The target is FAD synthase from Candidatus Uhrbacteria.

Target sequence: MAGKRVLVFGTFDGLHPGHYFFLRSAKARGDVLVVGVARDEHVNTLKQKRVGQILAQRMQALKNLPFVDEVHACDTELGSFDILKATNPDLIVVGHDQYELEQDLIRWMSEHDAYIPMLRIKKI

Starting nanobody binder, numbered sequentially along the chain: QVQLVESGGGLVQAEGSLRLSCLVSGDFYDLYLMGWYRQAPGKQREFVARIIGDRYTKYADSVRGRFTISKDNSKKTLYLQMGSLQPEDTAVYYCRLLTEYDYWGQGTQVTVSS

In silico complex, binder last:
Amino acid sequence: MAGKRVLVFGTFDGLHPGHYFFLRSAKARGDVLVVGVARDEHVNTLKQKRVGQILAQRMQALKNLPFVDEVHACDTELGSFDILKATNPDLIVVGHDQYELEQDLIRWMSEHDAYIPMLRIKKI
Amino acid sequence: QVQLVESGGGLVQAEGSLRLSCLVSGDFYDLYLMGWYRQAPGKQREFVARIIGDRYTKYADSVRGRFTISKDNSKKTLYLQMGSLQPEDTAVYYCRLLTEYDYWGQGTQVTVSS
């Protein structure tokens, strides 16, 4: 049975209550929660910090959560968003502090004539 | 709930201009994906214009260069500035907001006389 697919993005380096709230809030918006996990090299380069857990560890921690249905590494090329084709989301949920991701997604949608609804989760 | 209410339609002579408005009311989410569609008598509803986020616009070929879509987030209002109107632009114009739900207005009539 095809269900509503919800995609989120993040680093998820050491899961904490904020991550759980975000992930549960996104899951509540659909049937299948798909998580795109930022690669180590992109976090190190863009955020000027090293991850505490490597990509495989961060992905496995997410796979262990009962409300996370799929876990994918983000694309090797920043801004390509090939993950959107691979995961076919019906809704993208962004966190309250993911403004650059939001703008990159909007740009990608315009450039590719591909329109996926987005919802920003408010900070509690 | 969210409601969309269009206004600004009416009767106008060919080569004239009209500005349509679409007021979004109710509980709000971000207005990422909004657009205008139209339906002429005996025809299927067709795409007119779309705006994603604040600035990324797309137009049907038949209206490109004549129509301008814009949005004012503070007023929760979507606009369609229509210029160089022709009789073939006669239709009911609908506002659309796509969130996790697909919202449509009830439409506003635009009639362009020759």

Every structure and every effect on binding described here is a computed prediction, not a measurement.

## Variant 1: position 29

Changing Y to D at position 29, in the binder's CDR1, leaves predicted affinity about the same. The tyrosine lies against target L119, whereas the aspartate forms a salt bridge with target K122. Binder I52 gains contact with target S110, but binder D30 loses its salt bridge to target R120. These gains and losses may simply cancel. The starting design remains the incumbent, the best design so far.

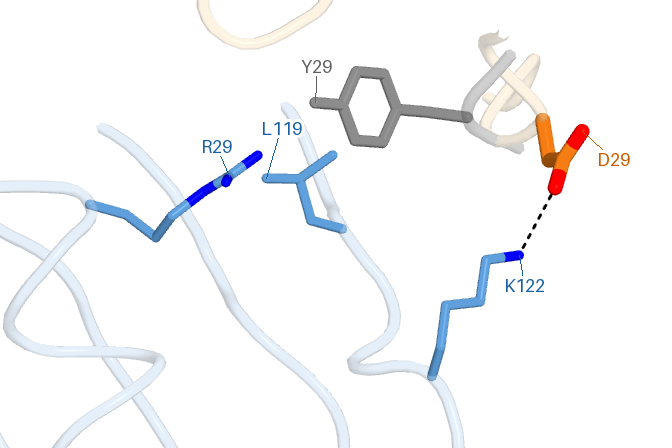
Y to D at position 29 near target R29, L119 and K122, with the old side chain gray, the new one orange and target residues blue. The close-ups each come from a single predicted structure, whose polar contacts are dashed; the text counts only contacts that most of the models share.

## Variant 2: position 33

With L changed to F at position 33, also in CDR1, predicted affinity is higher. Both side chains rest on Y115, in a target loop, but phenylalanine offers a broad, flat face that probably suits the tyrosine ring better. Binder Y32 now touches Y115 too, while binder R50 no longer does. The improvement comes even though target R120 loses its salt bridge with binder D30 and its hydrogen bond with Y32. This variant becomes the incumbent, and F33 is carried forward.

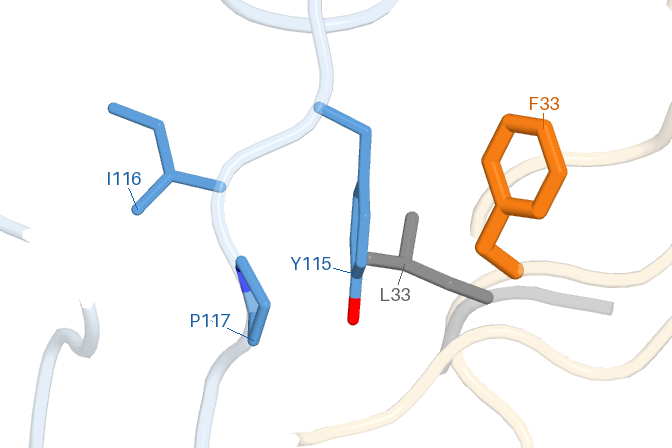
L to F at position 33, with target Y115, I116 and P117.

## Variant 3: position 33

Changing F to V at position 33 makes predicted affinity much lower. Valine still reaches target Y115, but binder Y32 loses touch with that ring. New contacts from binder R50 to Y115 and from binder L98 to target P117 do not compensate. A short, branched side chain probably covers too little of the tyrosine, so F33 stays.

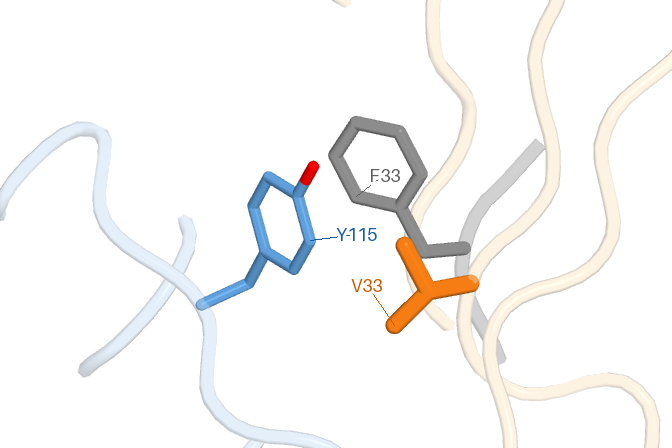
F to V at position 33, beside target Y115.

## Variant 4: position 29

Predicted affinity is lower when Y becomes W at position 29. In the incumbent, this tyrosine has no stable contact with the target. Tryptophan reaches target R29 and L119, and binder L98 gains a backbone hydrogen bond with target Y115. These additions do not explain the decline, a reminder that more contact need not mean a better design. Y29 is retained.

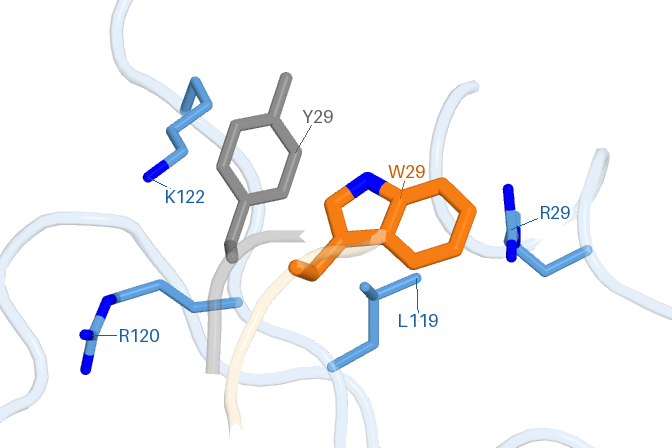
Y to W at position 29, with target R29, L119, R120 and K122.

## Variant 5: position 29

The change from Y to D at position 29, now alongside F33, again makes little difference to predicted affinity. Where tyrosine has no steady partner, aspartate only grazes target L119 and K122. Binder D30 recovers its salt bridge with target R120, and binder I52 meets target I106, without evident benefit. Position 29 seems to contribute little in this pose, and the incumbent stands.

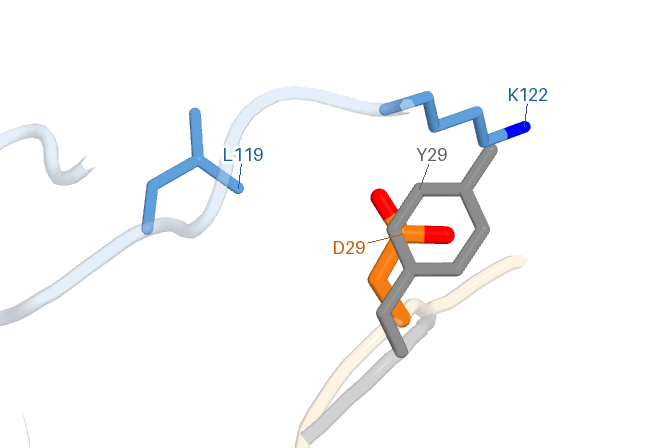
Y to D at position 29, near target L119 and K122.

## Variant 6: position 32

Replacing Y with M at position 32 in CDR1 gives a much lower predicted affinity. The tyrosine donates or accepts hydrogen bonds through its hydroxyl, here with target E102, and packs against target E102, I106, Y115 and M118. It thus spans a helix, a loop and a strand. Flexible methionine has neither ring nor hydroxyl, and the complex cannot be modelled reliably. The incumbent keeps Y32.

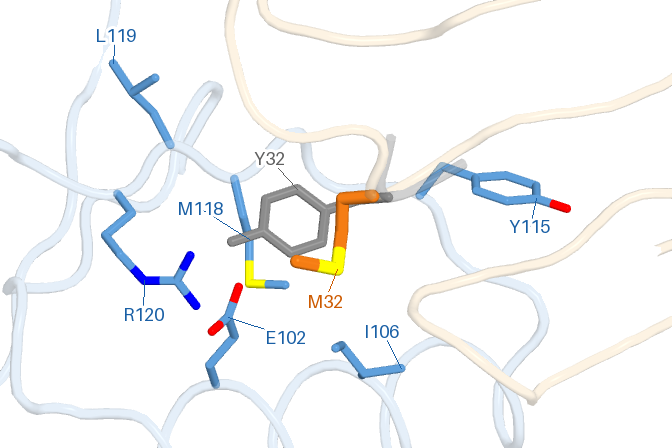
Y to M at position 32, with target E102, I106, Y115 and M118 among the surrounding residues.

## Variant 7: position 32

When Y becomes W at position 32, predicted affinity is far lower. Tryptophan still lies against target E102, I106 and M118, but lacks the hydrogen bond to E102 and the contact with target Y115. The salt bridge from binder D30 to target R120 returns without making up the loss. An aromatic ring alone appears insufficient, and the site probably depends on tyrosine's shape and hydroxyl. The change is dropped.

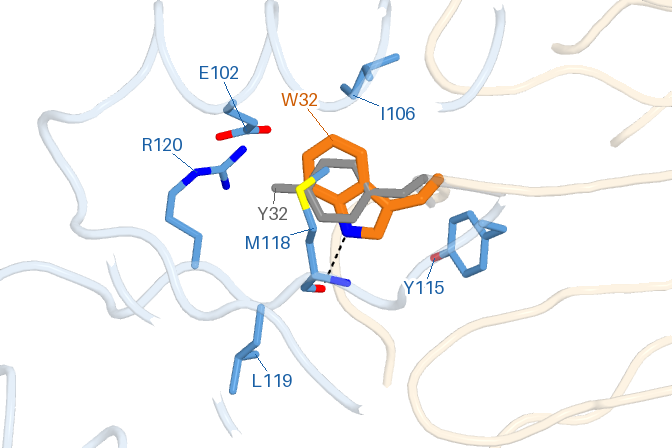
Y to W at position 32, with target E102, I106, Y115, M118, L119 and R120.

## Variant 8: position 98

Changing L to E at position 98, in CDR3, lowers predicted affinity. Leucine sits against target Y115, while glutamate finds no lasting partner, plausibly because a carboxylate prefers water to an aromatic face. Binder Y32 also leaves Y115, and target D113 loses its salt bridge with binder R50 and its packing with binder K58. Binder F33 gains target M109 and I116, and the D30 bridge to target R120 reappears, but L98 remains the choice.

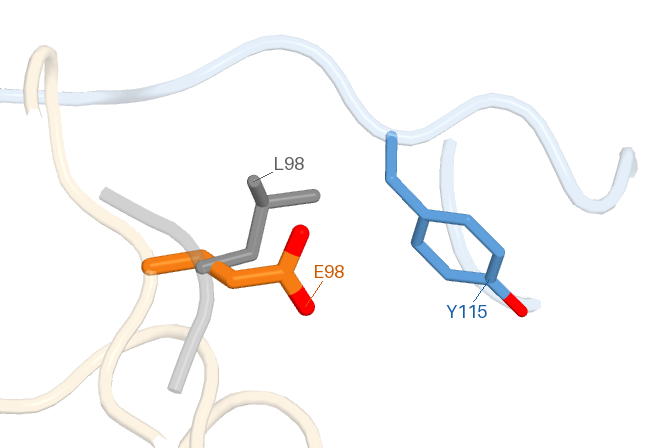
L to E at position 98, beside target Y115.

## Variant 9: position 32

A change from Y to L at position 32 yields a far lower predicted affinity. No dependable binding arrangement emerges, so there are no new contacts to interpret. Leucine is hydrophobic, but it cannot hydrogen-bond to target E102 and probably cannot cover target I106, Y115 and M118 as the ring does. Together, the three replacements suggest that Y32 needs both its polar tip and its particular shape. It stays.

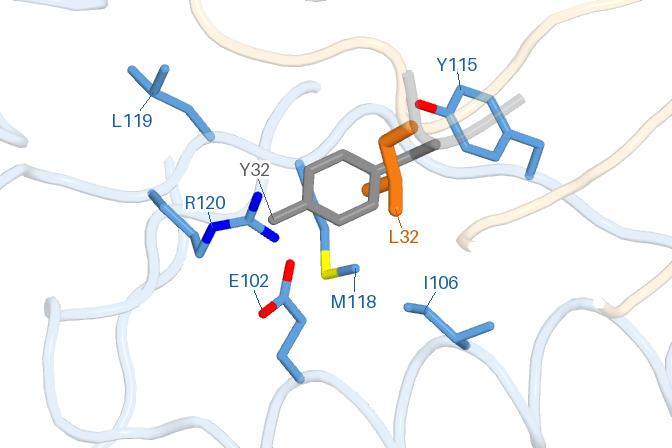
Y to L at position 32, with target E102, I106, Y115 and M118 among those shown.

## Variant 10: position 58

Swapping K for R at position 58, in CDR2, leaves the design with lower predicted affinity. Either residue packs against target D113 and forms a salt bridge with it, so the direct contacts do not account for the difference. Elsewhere, binder Y32 loses target Y115 and binder D30 regains target R120. The bulkier charged group may disturb the fit slightly, though this is uncertain. The incumbent keeps K58.

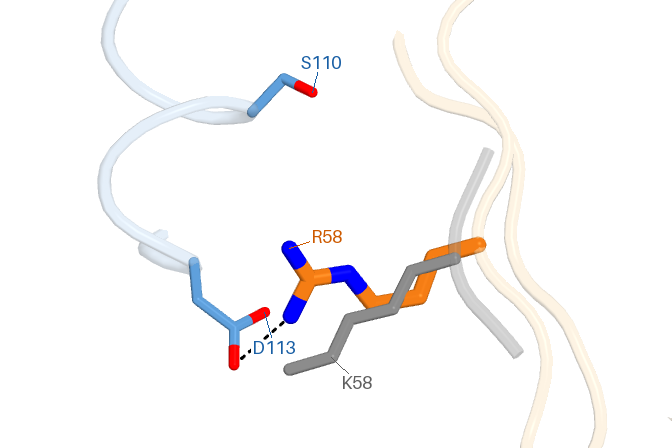
K to R at position 58, with target S110 and D113.

## Variant 11: position 56

Changing Y to P at position 56, in CDR2, results in higher predicted affinity. The tyrosine lies along the target helix at I106, R107 and S110, whereas proline has no consistent contact with the target. The binder shifts, and its K58 loses both packing and salt bridge with target D113. In return, binder Y29 hydrogen-bonds to target E102 and the backbone of target R120, and packs against target M118.

The benefit therefore seems indirect. Removing the large ring, or restricting the backbone with proline, may let the binder settle into a better position. This variant becomes the incumbent, carrying F33 and P56.

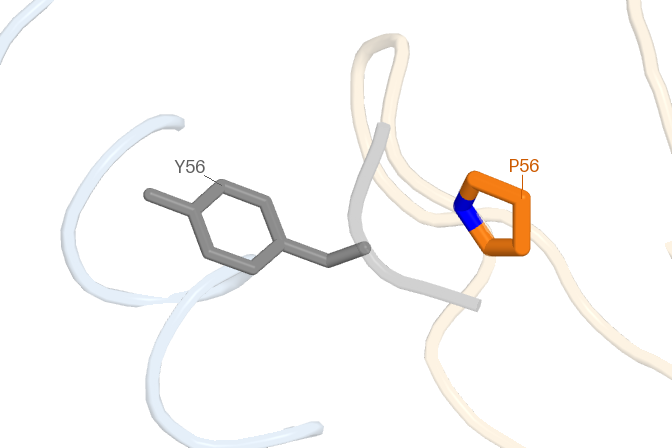
Y to P at position 56, with the old binder laid onto the new pose and no target residue close enough to draw.

## Variant 12: position 52

Predicted affinity is much lower with I changed to M at position 52 in CDR2. Isoleucine nestles where the target helix gives way to a loop, touching M109, S110, D113, A114 and Y115, with a backbone hydrogen bond to S110. Methionine only brushes target I106, M109, S110 and A114, suggesting that a long, unbranched chain fits poorly.

The pose moves, and binder Y29 loses its hydrogen bonds and its contact with target M118. Binder F33 gains target M109 and M118, but binder R55 comes close to the like-charged target R107. I52 is kept.

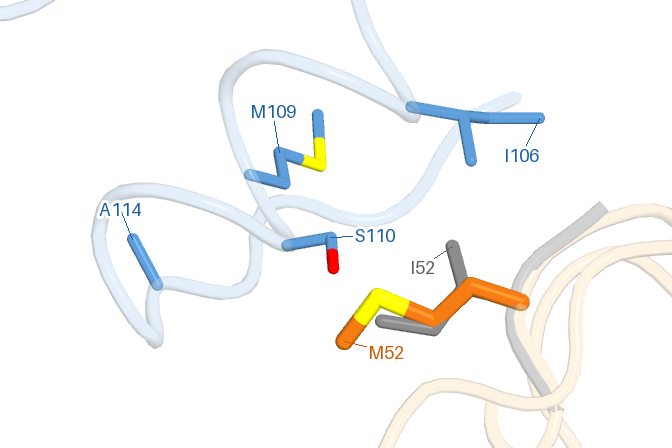
I to M at position 52, with the old binder laid onto the new pose near target I106, M109, S110 and A114.

## Variant 13: position 52

Changing I to L at position 52 also gives far lower predicted affinity. Leucine packs only against target I106, giving up isoleucine's contacts around the end of the helix. The binder shifts again, bringing its F33 to target M109 and P117 while its Y29 loses its hold on target E102, M118 and R120. Leucine and isoleucine are isomers, so branching next to the backbone probably matters more than size. The incumbent is unchanged.

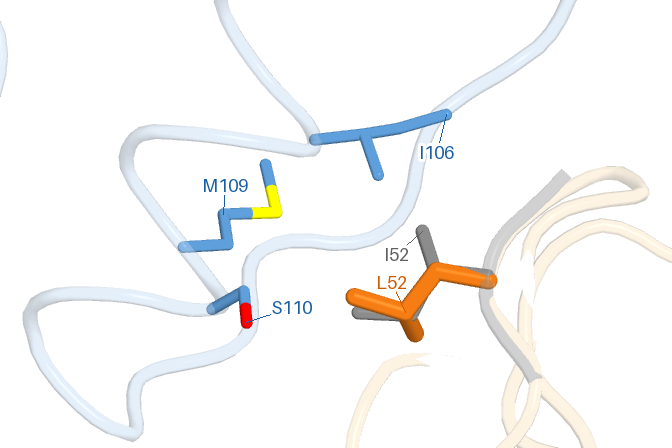
I to L at position 52, with the old binder laid onto the new pose near target I106, M109 and S110.

## Variant 14: position 50

With R changed to K at position 50, in CDR2, predicted affinity drops sharply. Both residues form a salt bridge with target D113, so charge alone does not explain the result. Binder F33 gains target M109, I116 and P117, while binder Y29 loses target E102, M118 and L119. Arginine's longer reach and flat charged group may hold the binder in a geometry that lysine cannot. R50 remains.

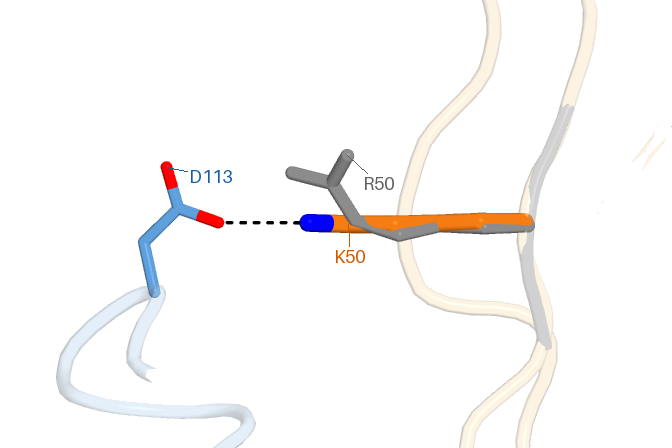
R to K at position 50, with the old binder laid onto the new pose beside target D113.

## Variant 15: position 100

Replacing E with W at position 100, in CDR3, makes predicted affinity far lower. The glutamate forms salt bridges with target K4 and R29 and rests against target L91. Tryptophan puts a large neutral ring at this positively charged spot, and no trustworthy pose is found. Lost charge and added bulk could both contribute. E100 stays.

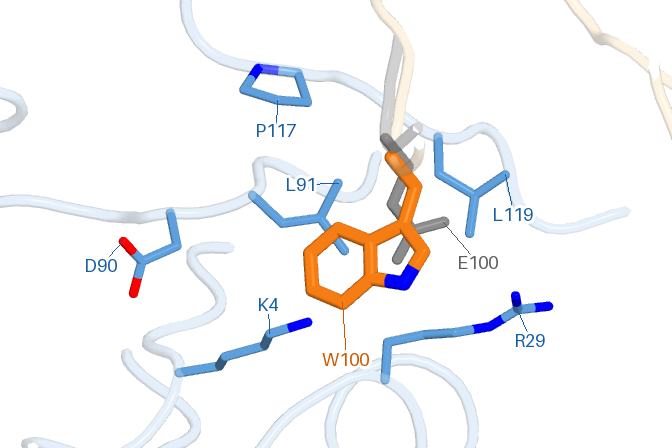
E to W at position 100, with target K4, R29, D90, L91, P117 and L119.

## Variant 16: position 33

Reverting F to L at position 33 produces lower predicted affinity. Leucine still contacts target Y115, but binder Y29 loses its hydrogen bonds to target E102 and R120 and its packing on target M118. Phenylalanine is thus preferred with either tyrosine or proline at position 56, and it may help steady the wider interface. The incumbent retains F33.

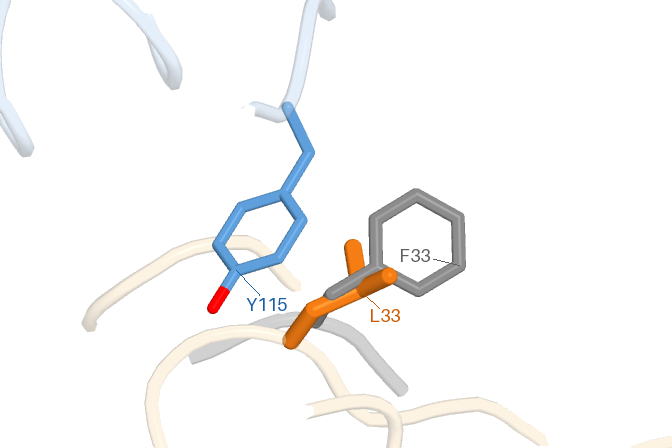
F to L at position 33, beside target Y115.

## Variant 17: position 100

Predicted affinity falls steeply when E becomes Q at position 100. The salt bridges to target K4 and R29 disappear, as does the packing on target L91, and glutamine merely skims target R29 and L119. Binder I52 also loses target A114. Since glutamine is nearly the same size as glutamate, this comparison points to the negative charge as the important feature. The change is discarded.

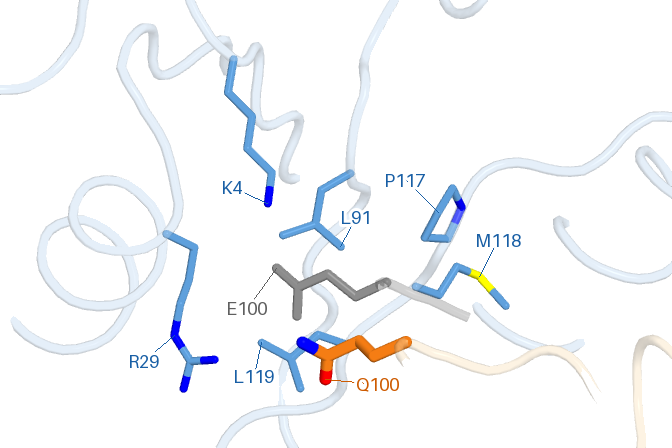
E to Q at position 100, with target K4, R29, L91, P117, M118 and L119.

## Variant 18: position 99

Changing T to I at position 99, in CDR3, leads to much lower predicted affinity. Threonine lightly touches target Y115 and P117, and isoleucine adds only faint contact with target M118 and L119. Binder L98 gains P117, but binder Y29 loses target E102, M118 and R120, and binder D30 approaches the similarly negative E102. The larger, nonpolar side chain may upset the neighbouring loops, although its own contacts explain little. T99 is retained.

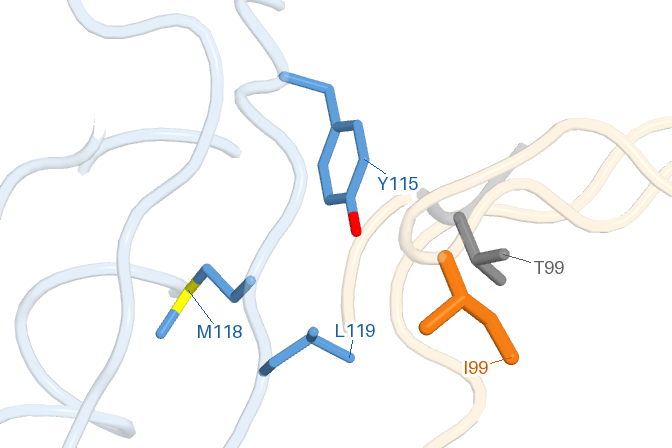
T to I at position 99, near target Y115, M118 and L119.

## Variant 19: position 33

When F becomes W at position 33, predicted affinity is far lower. Phenylalanine packs against target Y115, whereas the tryptophan variant has no convincing modelled pose. The double ring is probably too large. With leucine and valine also faring worse, the space seems to suit a single aromatic ring, and F33 stays.

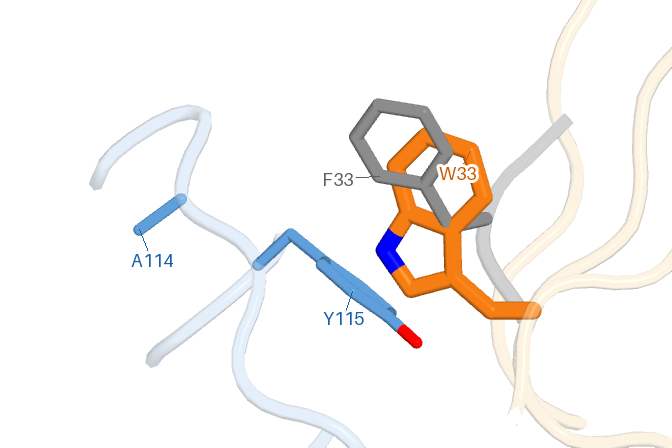
F to W at position 33, with target A114 and Y115.

## The final design

The best design overall is variant 11, which combines L to F at position 33 with Y to P at position 56. Its predicted affinity is much higher than that of the starting design, and its modelled interface carries moderate confidence.

Final sequence: QVQLVESGGGLVQAEGSLRLSCLVSGDFYDLYFMGWYRQAPGKQREFVARIIGDRPTKYADSVRGRFTISKDNSKKTLYLQMGSLQPEDTAVYYCRLLTEYDYWGQGTQVTVSS

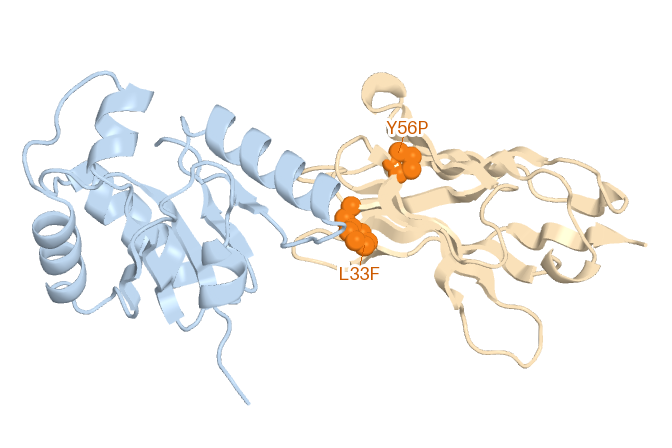
The whole final complex, with the target pale blue, the binder pale orange and the side chains that differ from the start as orange spheres.

## What this target wants

The predictions favor a close fit around target Y115, which binder Y32, F33, I52 and L98 all touch. Position 33 does best with phenylalanine, position 52 with the branching of isoleucine, and position 98 with hydrophobic leucine over charged glutamate. Position 32 calls for tyrosine, which hydrogen-bonds to target E102 and Q103 while covering target I106 and M118.

Around this core, they favor specific charge pairs: binder E100 with target K4 and R29, and binder R50 with target D113, which binder T57 also hydrogen-bonds. Proline is preferred to tyrosine at position 56. In the resulting pose, binder Y29 links target E102 to the strand from M118 to R120, though no replacement tests its role in that pose.

The models argue against tryptophan at positions 29, 32, 33 and 100, against neutralizing position 100, and against isoleucine at position 99. They also caution against assuming that similar residues are interchangeable, since leucine at 52, lysine at 50 and arginine at 58 each lower predicted affinity.